# Designing a minibinder against a YwpF-like protein

The target is a YwpF-like protein from Bacillaceae.

Target sequence: MKTFKLVALSLVNGEEVEQLDLQDGLIINREYGKENWLIEALLPKSEPEKYEGFRDNEEMLHVQATISKSTNDPASFEVVVRQVAVMEDKMSILFEGELFRKNSNYHEKLLERLVREGYTGDDLVDAFKNKVKEKPVLEKSK

Starting binder sequence: HYSPEQRKLIREGMRLAESVANQYDNPPLKKMESLLEQMKGQGLEKTDAYKWLKARYDVLKRAQ

All structures and binding effects described here are inferred by computation, not observed in experiments.

## 1. Asp48Trp

What does Asp48Trp do in the binder's third helix? It is predicted to be harmful. Asp48 touches target Met87 and hydrogen-bonds to the Glu88 backbone, despite the nearby negative charges of Glu88 and Asp89. Tryptophan rests against target Leu42 and Lys90 instead, and binder Trp52 and Arg56 lose some packing. The new contacts apparently cannot repay these losses.

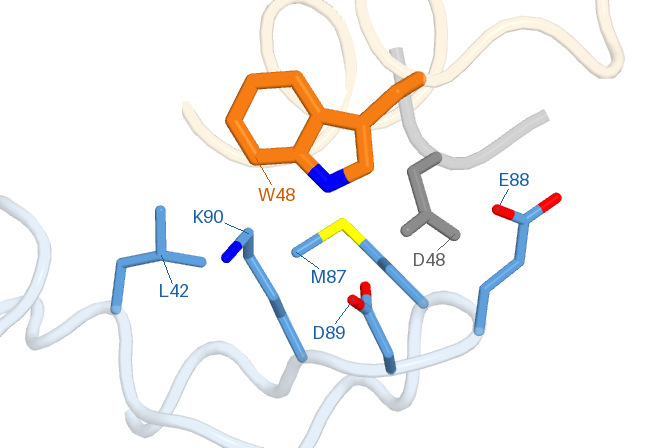
Asp48Trp near target Leu42, Met87, Glu88 and Lys90, with the old side chain gray, the new one orange and target residues blue. These views use one predicted model apiece and draw its polar contacts as dashes; some don't hold up in repeat predictions, and the text doesn't count them.

## 2. Arg56Val

How does Arg56Val, also in helix 3, fare? The calculation strongly disfavors it. Arg56 forms salt bridges with target Asp24 and Glu40, which a short, uncharged valine cannot do. No reliable complex emerges, suggesting that this charge pairing anchors the binder.

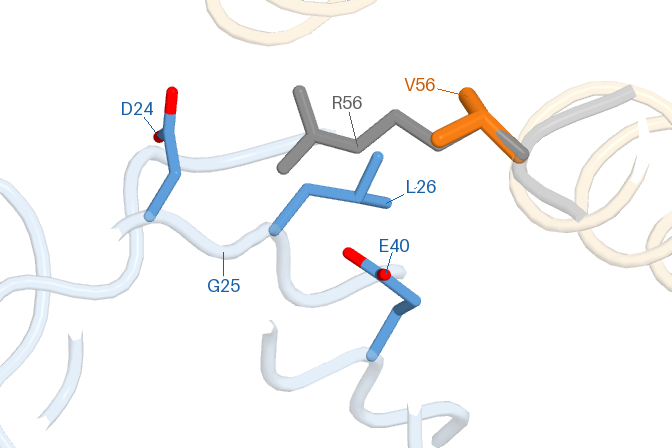
Arg56Val beside target Asp24, Leu26 and Glu40.

## 3. Val20Ile/Ala21Val/Ala63Tyr

What follows from enlarging side chains in helices 1 and 3 with Val20Ile/Ala21Val/Ala63Tyr? The variant is predicted to be very harmful. The original residues lie against target Leu26, Lys5 and the Ile28/Arg30 pair, respectively. With the larger ones, the binder has no dependable placement. Crowding is plausible, but no single mutation can be blamed.

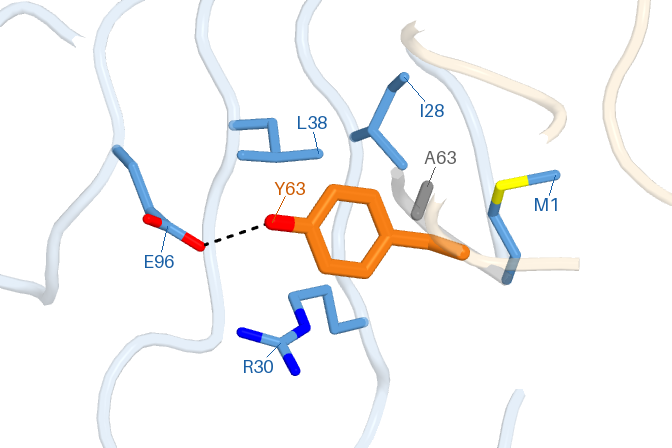
Ala63Tyr near target Met1, Ile28, Arg30 and Leu38.

## 4. Asp48Leu

How does Asp48Leu compare with the current lead? It is disfavored by the calculation. Leucine keeps the contact with target Met87 and removes the like-charge pairing, but cannot hydrogen-bond to the Glu88 backbone. That bond may be worth more than relief from repulsion.

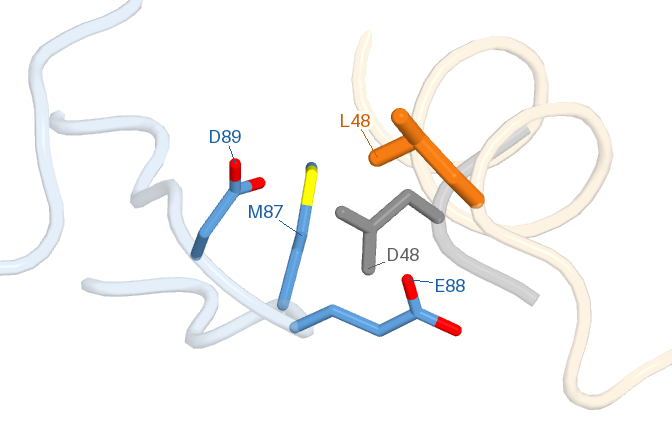
Asp48Leu beside target Met87, Glu88 and Asp89.

## 5. Gln23Ser/Ala55Val/Arg56Gln

What happens with Gln23Ser/Ala55Val/Arg56Gln, spanning helices 1 and 3? The combination is predicted to be harmful. Position 23 loses its backbone hydrogen bond to target Thr3. Val55 reaches target Glu40, where alanine only grazed nearby residues, but Gln56 gives up both salt bridges. Those bridges are a likely cause, though the mutations are not tested separately.

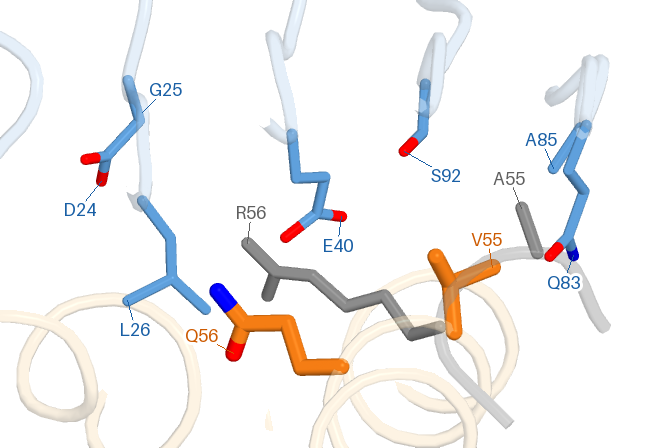
Arg56Gln and Ala55Val near target Asp24, Glu40, Ala85 and Ser92.

## 6. Asp48Lys

What is the effect of reversing a charge with Asp48Lys? The calculation strongly disfavors it. Lysine might seem suited to target Glu88 and Asp89, yet it only brushes them. The backbone hydrogen bond and Met87 contact disappear, and binder Arg56 stops packing against target Glu40. Opposite charges seem to offer little without a close fit.

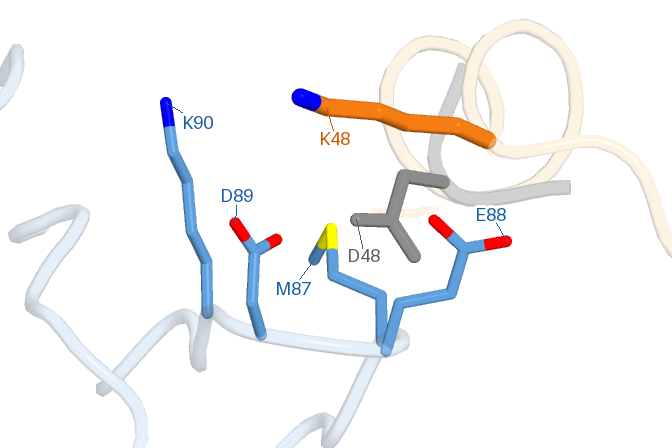
Asp48Lys beside target Met87, Glu88, Asp89 and Lys90.

## 7. Gln23Ala

How does Gln23Ala, late in helix 1, perform? It is predicted to be helpful and becomes the current lead. Position 23 goes from a backbone hydrogen bond with target Thr3 to only a faint contact, so the contacts do not explain the gain. Alanine's preference for helices may contribute.

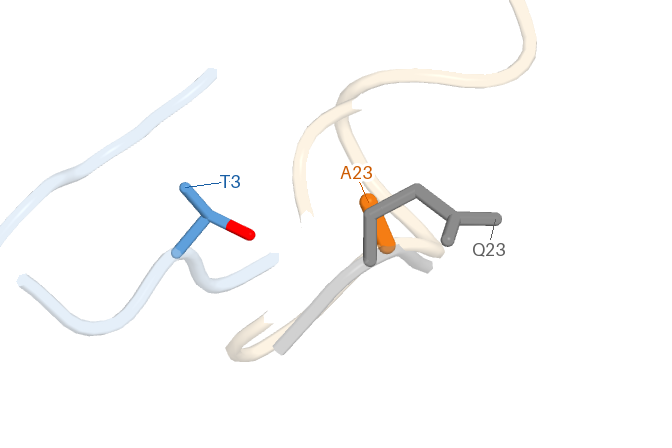
Gln23Ala beside target Thr3.

## 8. Trp52Tyr

What comes of Trp52Tyr in helix 3? The calculation disfavors it. Tyrosine retains tryptophan's packing against target Asp24, Leu42 and Met87, and adds a hydrogen bond to Asp24. The contacts give no clear reason for the decline, although burying a hydroxyl can cost more than its bond returns.

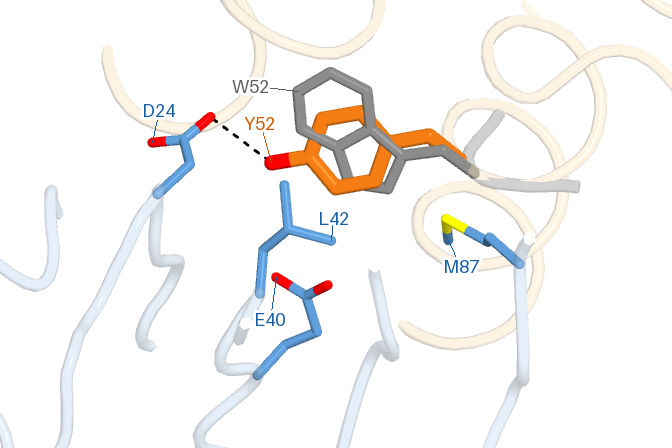
Trp52Tyr among target Asp24, Glu40, Leu42 and Met87.

## 9. Leu60Val

What does Leu60Val do toward the end of helix 3? It is favored by the calculation and joins Gln23Ala in the current lead. Leucine only skims target Met1, Thr3 and Ile28, whereas valine settles against Met1. Binder Asp25 also gains a salt bridge with target Lys2, although binder Glu18 approaches the like-charged target Asp24. The shorter side chain may let the target's N-terminus fit more snugly.

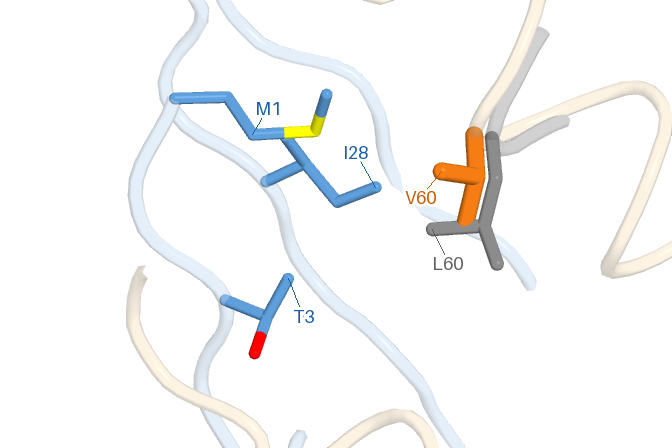
Leu60Val near target Met1, Thr3 and Ile28.

## 10. Trp52Leu/Ala55Trp/Ala63Met

How does helix 3 respond to Trp52Leu/Ala55Trp/Ala63Met? The variant is predicted to be very harmful, and its placement on the target is uncertain. It removes the ring that covers target Asp24, Leu42 and Met87 and hydrogen-bonds to Glu40. It also adds bulk near target Ala85 and Ser92, and near Met1 and Ile28. Lost packing, crowding or both could be responsible.

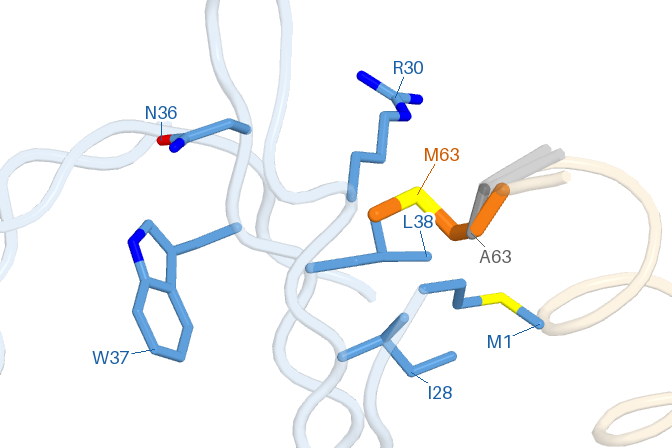
Ala63Met near target Met1, Ile28, Arg30 and Leu38.

## 11. Ser34Ala

Does Ser34Ala in helix 2 matter? It is predicted to be harmless, with no clear gain, so the current lead stands. Neither side chain makes lasting contact with the target, which probably explains the tolerance.

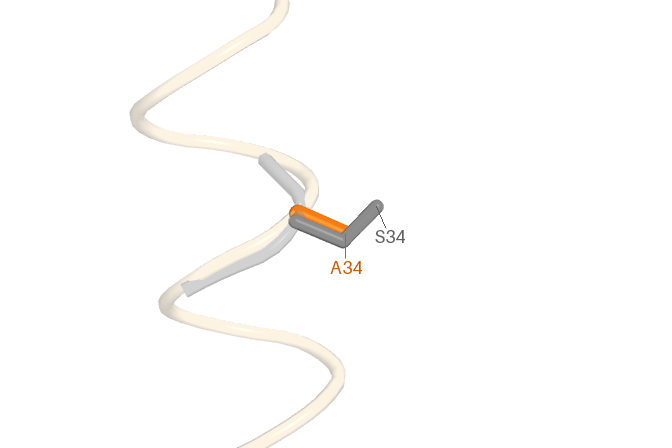
Ser34Ala, with no target residue close enough to draw.

## 12. Ala63Pro

What happens at the tip of helix 3 with Ala63Pro? The calculation strongly disfavors it. Position 63 stops packing against target Met1 and Ile28 and takes over a backbone hydrogen bond to target Arg30 from binder Arg62. Binder Gln64 also loses contact with Met1. Proline, whose backbone cannot donate a hydrogen bond, probably distorts the last turn.

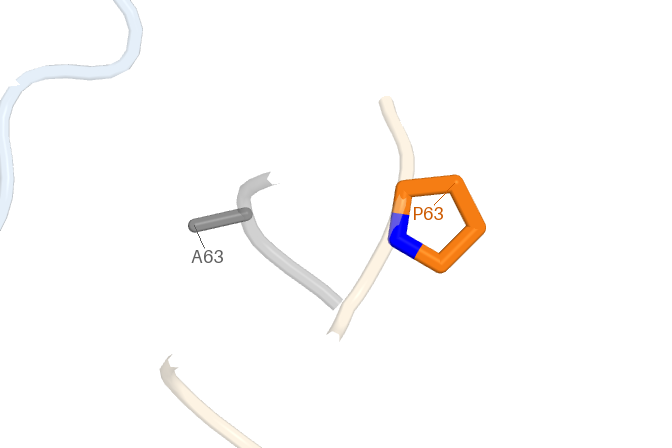
Ala63Pro, with the old binder laid onto the new pose and no target residue close enough to draw.

## 13. Glu5Lys

What does Glu5Lys do early in helix 1? The calculation is essentially indifferent, and the mutation is not kept. Neither residue steadily engages the target, so the charge here seems unimportant.

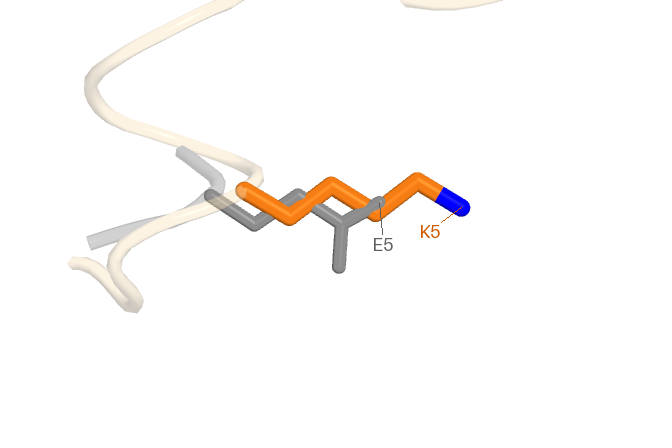
Glu5Lys, with no target residue near enough to show.

## 14. Glu12Gln

How does Glu12Gln, further along helix 1, compare? It is predicted to be neutral and is not carried forward. With or without its charge, this position has no consistent partner on the target.

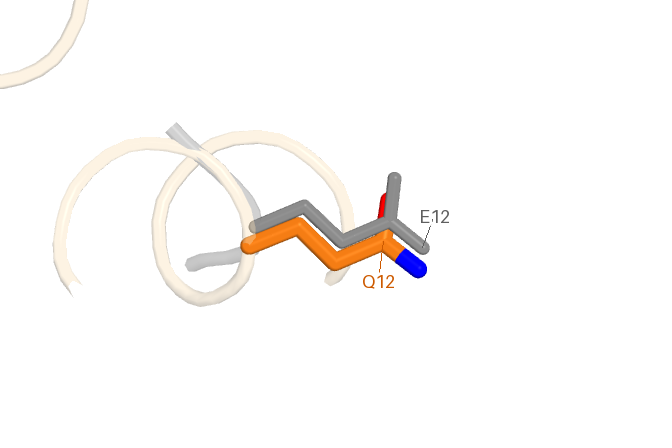
Glu12Gln, with no target residue within drawing range.

## 15. Pro27Val

What is the result of Pro27Val in the loop after helix 1? It is predicted to be harmless but no improvement, so proline stays. Packing against target Met1 gives way to a glancing contact with Thr3, and binder Asp25 loses its salt bridge to target Lys2. Neither interaction appears essential.

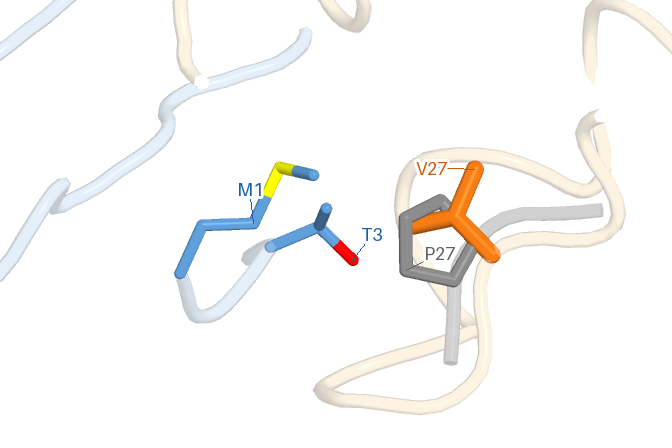
Pro27Val near target Met1 and Thr3.

## 16. Val60Ala

How does Val60Ala fare in helix 3? It is strongly disfavored by the calculation. Alanine loses valine's contact with target Met1. Binder Val20 and Tyr24 each lose a hydrogen bond to target Thr3, and binder Asp25 stops packing against target Lys2. With leucine also less favored, this site seems to need an intermediate size that supports the neighboring contacts.

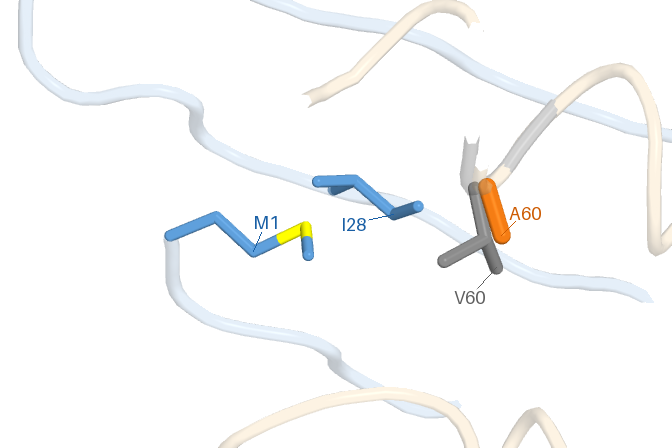
Val60Ala near target Met1 and Ile28.

## 17. Leu16Ile/Trp52Phe/Arg62Ile

What does Leu16Ile/Trp52Phe/Arg62Ile do across helices 1 and 3? The calculation favors it, and all three mutations enter the current lead. Position 16 has no steady target contact before or after. Phe52 keeps the packing against target Asp24, Leu42 and Met87, while losing tryptophan's hydrogen bond to Glu40.

Arg62 forms a salt bridge with target Glu96 but sits near the positive Arg30 and Arg82. Ile62 sheds both the bridge and the repulsion, keeps its backbone bond to Arg30, and packs against Leu38 as well as Arg82. Binder Asp48 also gains a hydrogen bond to the target's Asp89 backbone. Reduced repulsion is a plausible benefit, but the credit cannot be divided.

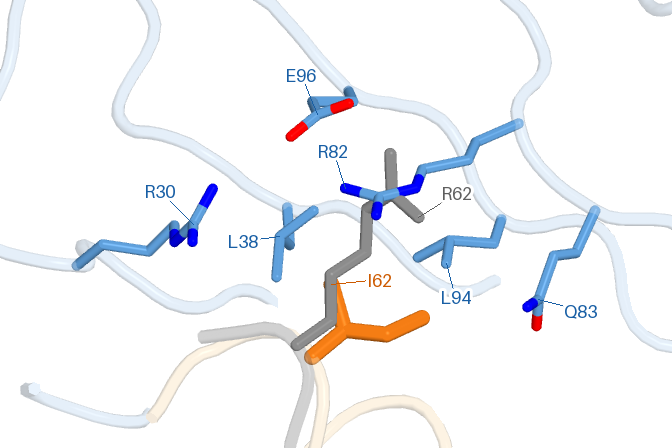
Arg62Ile among target Arg30, Leu38, Arg82 and Glu96.

## 18. Ala23Pro

What follows from Ala23Pro in helix 1? It is predicted to be very harmful. Both residues only graze target Thr3, but with proline, binder Val20 and Ala21 lose their backbone hydrogen bonds to it. Proline likely bends the turn that presents those backbone groups.

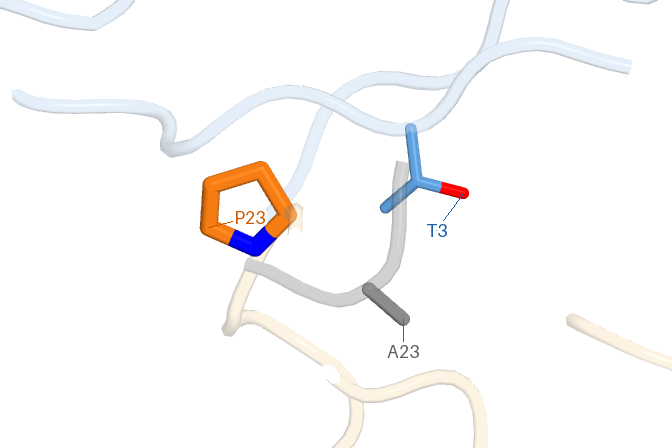
Ala23Pro beside target Thr3.

## 19. Met14Gly/Asp48Asn/Val59Ile

How does Met14Gly/Asp48Asn/Val59Ile, in helices 1 and 3, perform? The calculation disfavors it. Asn48 still hydrogen-bonds to target Glu88 and Asp89, now without repulsion, but no longer packs against Glu88. Ile59 keeps valine's contacts with target Glu40 and Leu94. Position 14 makes no steady target contact, yet glycine could loosen helix 1, consistent with binder Ala21 losing its bond to target Thr3. The cause remains unresolved.

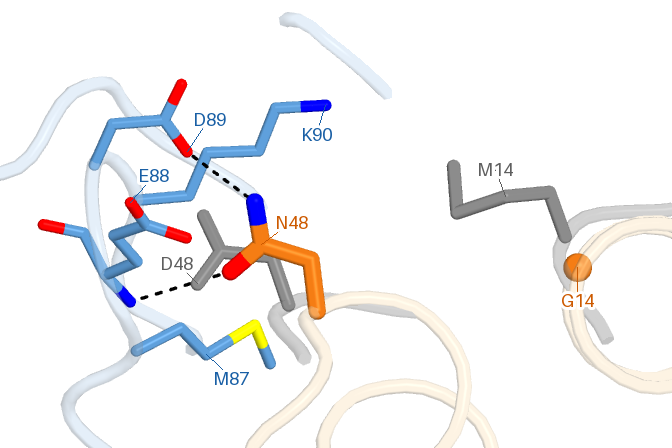
Asp48Asn and Met14Gly, with target Met87, Glu88, Asp89 and Lys90 shown.

## What this target wants from a binder

The best design overall is variant 17, carrying Leu16Ile/Gln23Ala/Trp52Phe/Leu60Val/Arg62Ile. The calculation strongly favors it over the starting binder and models its interface with confidence.

Final binder sequence: HYSPEQRKLIREGMRIAESVANAYDNPPLKKMESLLEQMKGQGLEKTDAYKFLKARYDVVKIAQ

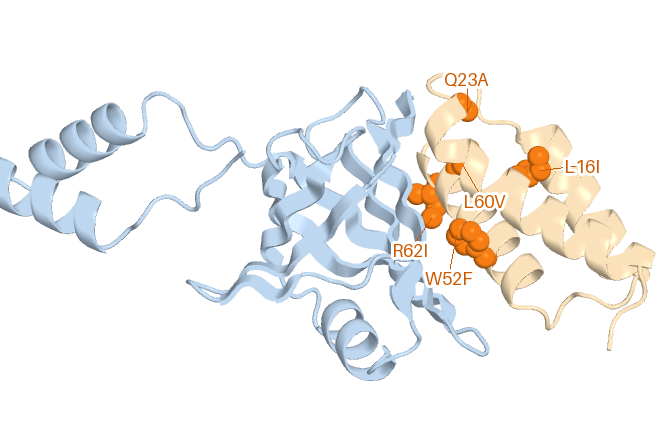
The final complex, with the target pale blue, the binder pale orange and side chains that differ from the start as orange spheres.

Along helix 3, the predictions favor Arg56 pairing with target Asp24 and Glu40, and Asp48 hydrogen-bonding to the backbone of the target's Glu88–Asp89 loop. Position 52 appears to suit a ring against target Leu42 and Met87: tryptophan is preferred to tyrosine, and phenylalanine serves in the best combination. Compact hydrophobic residues complete this face, with Val59 on target Leu94, Val60 on Met1, Ile62 on Leu38 and Ala63 on Ile28.

At the end of helix 1, the predictions favor alanine at 23 and an undistorted backbone that lets binder Val20, Ala21 and Tyr24 hydrogen-bond to target Thr3.

The calculations argue against proline at 23 or 63, shrinking Val60, removing the charge at 56, and placing large hydrophobic residues or lysine at 48. Extra bulk at 20, 21, 55 and 63 is suspect, though tested only in combinations. The substitutions tried at binder positions 5, 12, 27 and 34 make little predicted difference.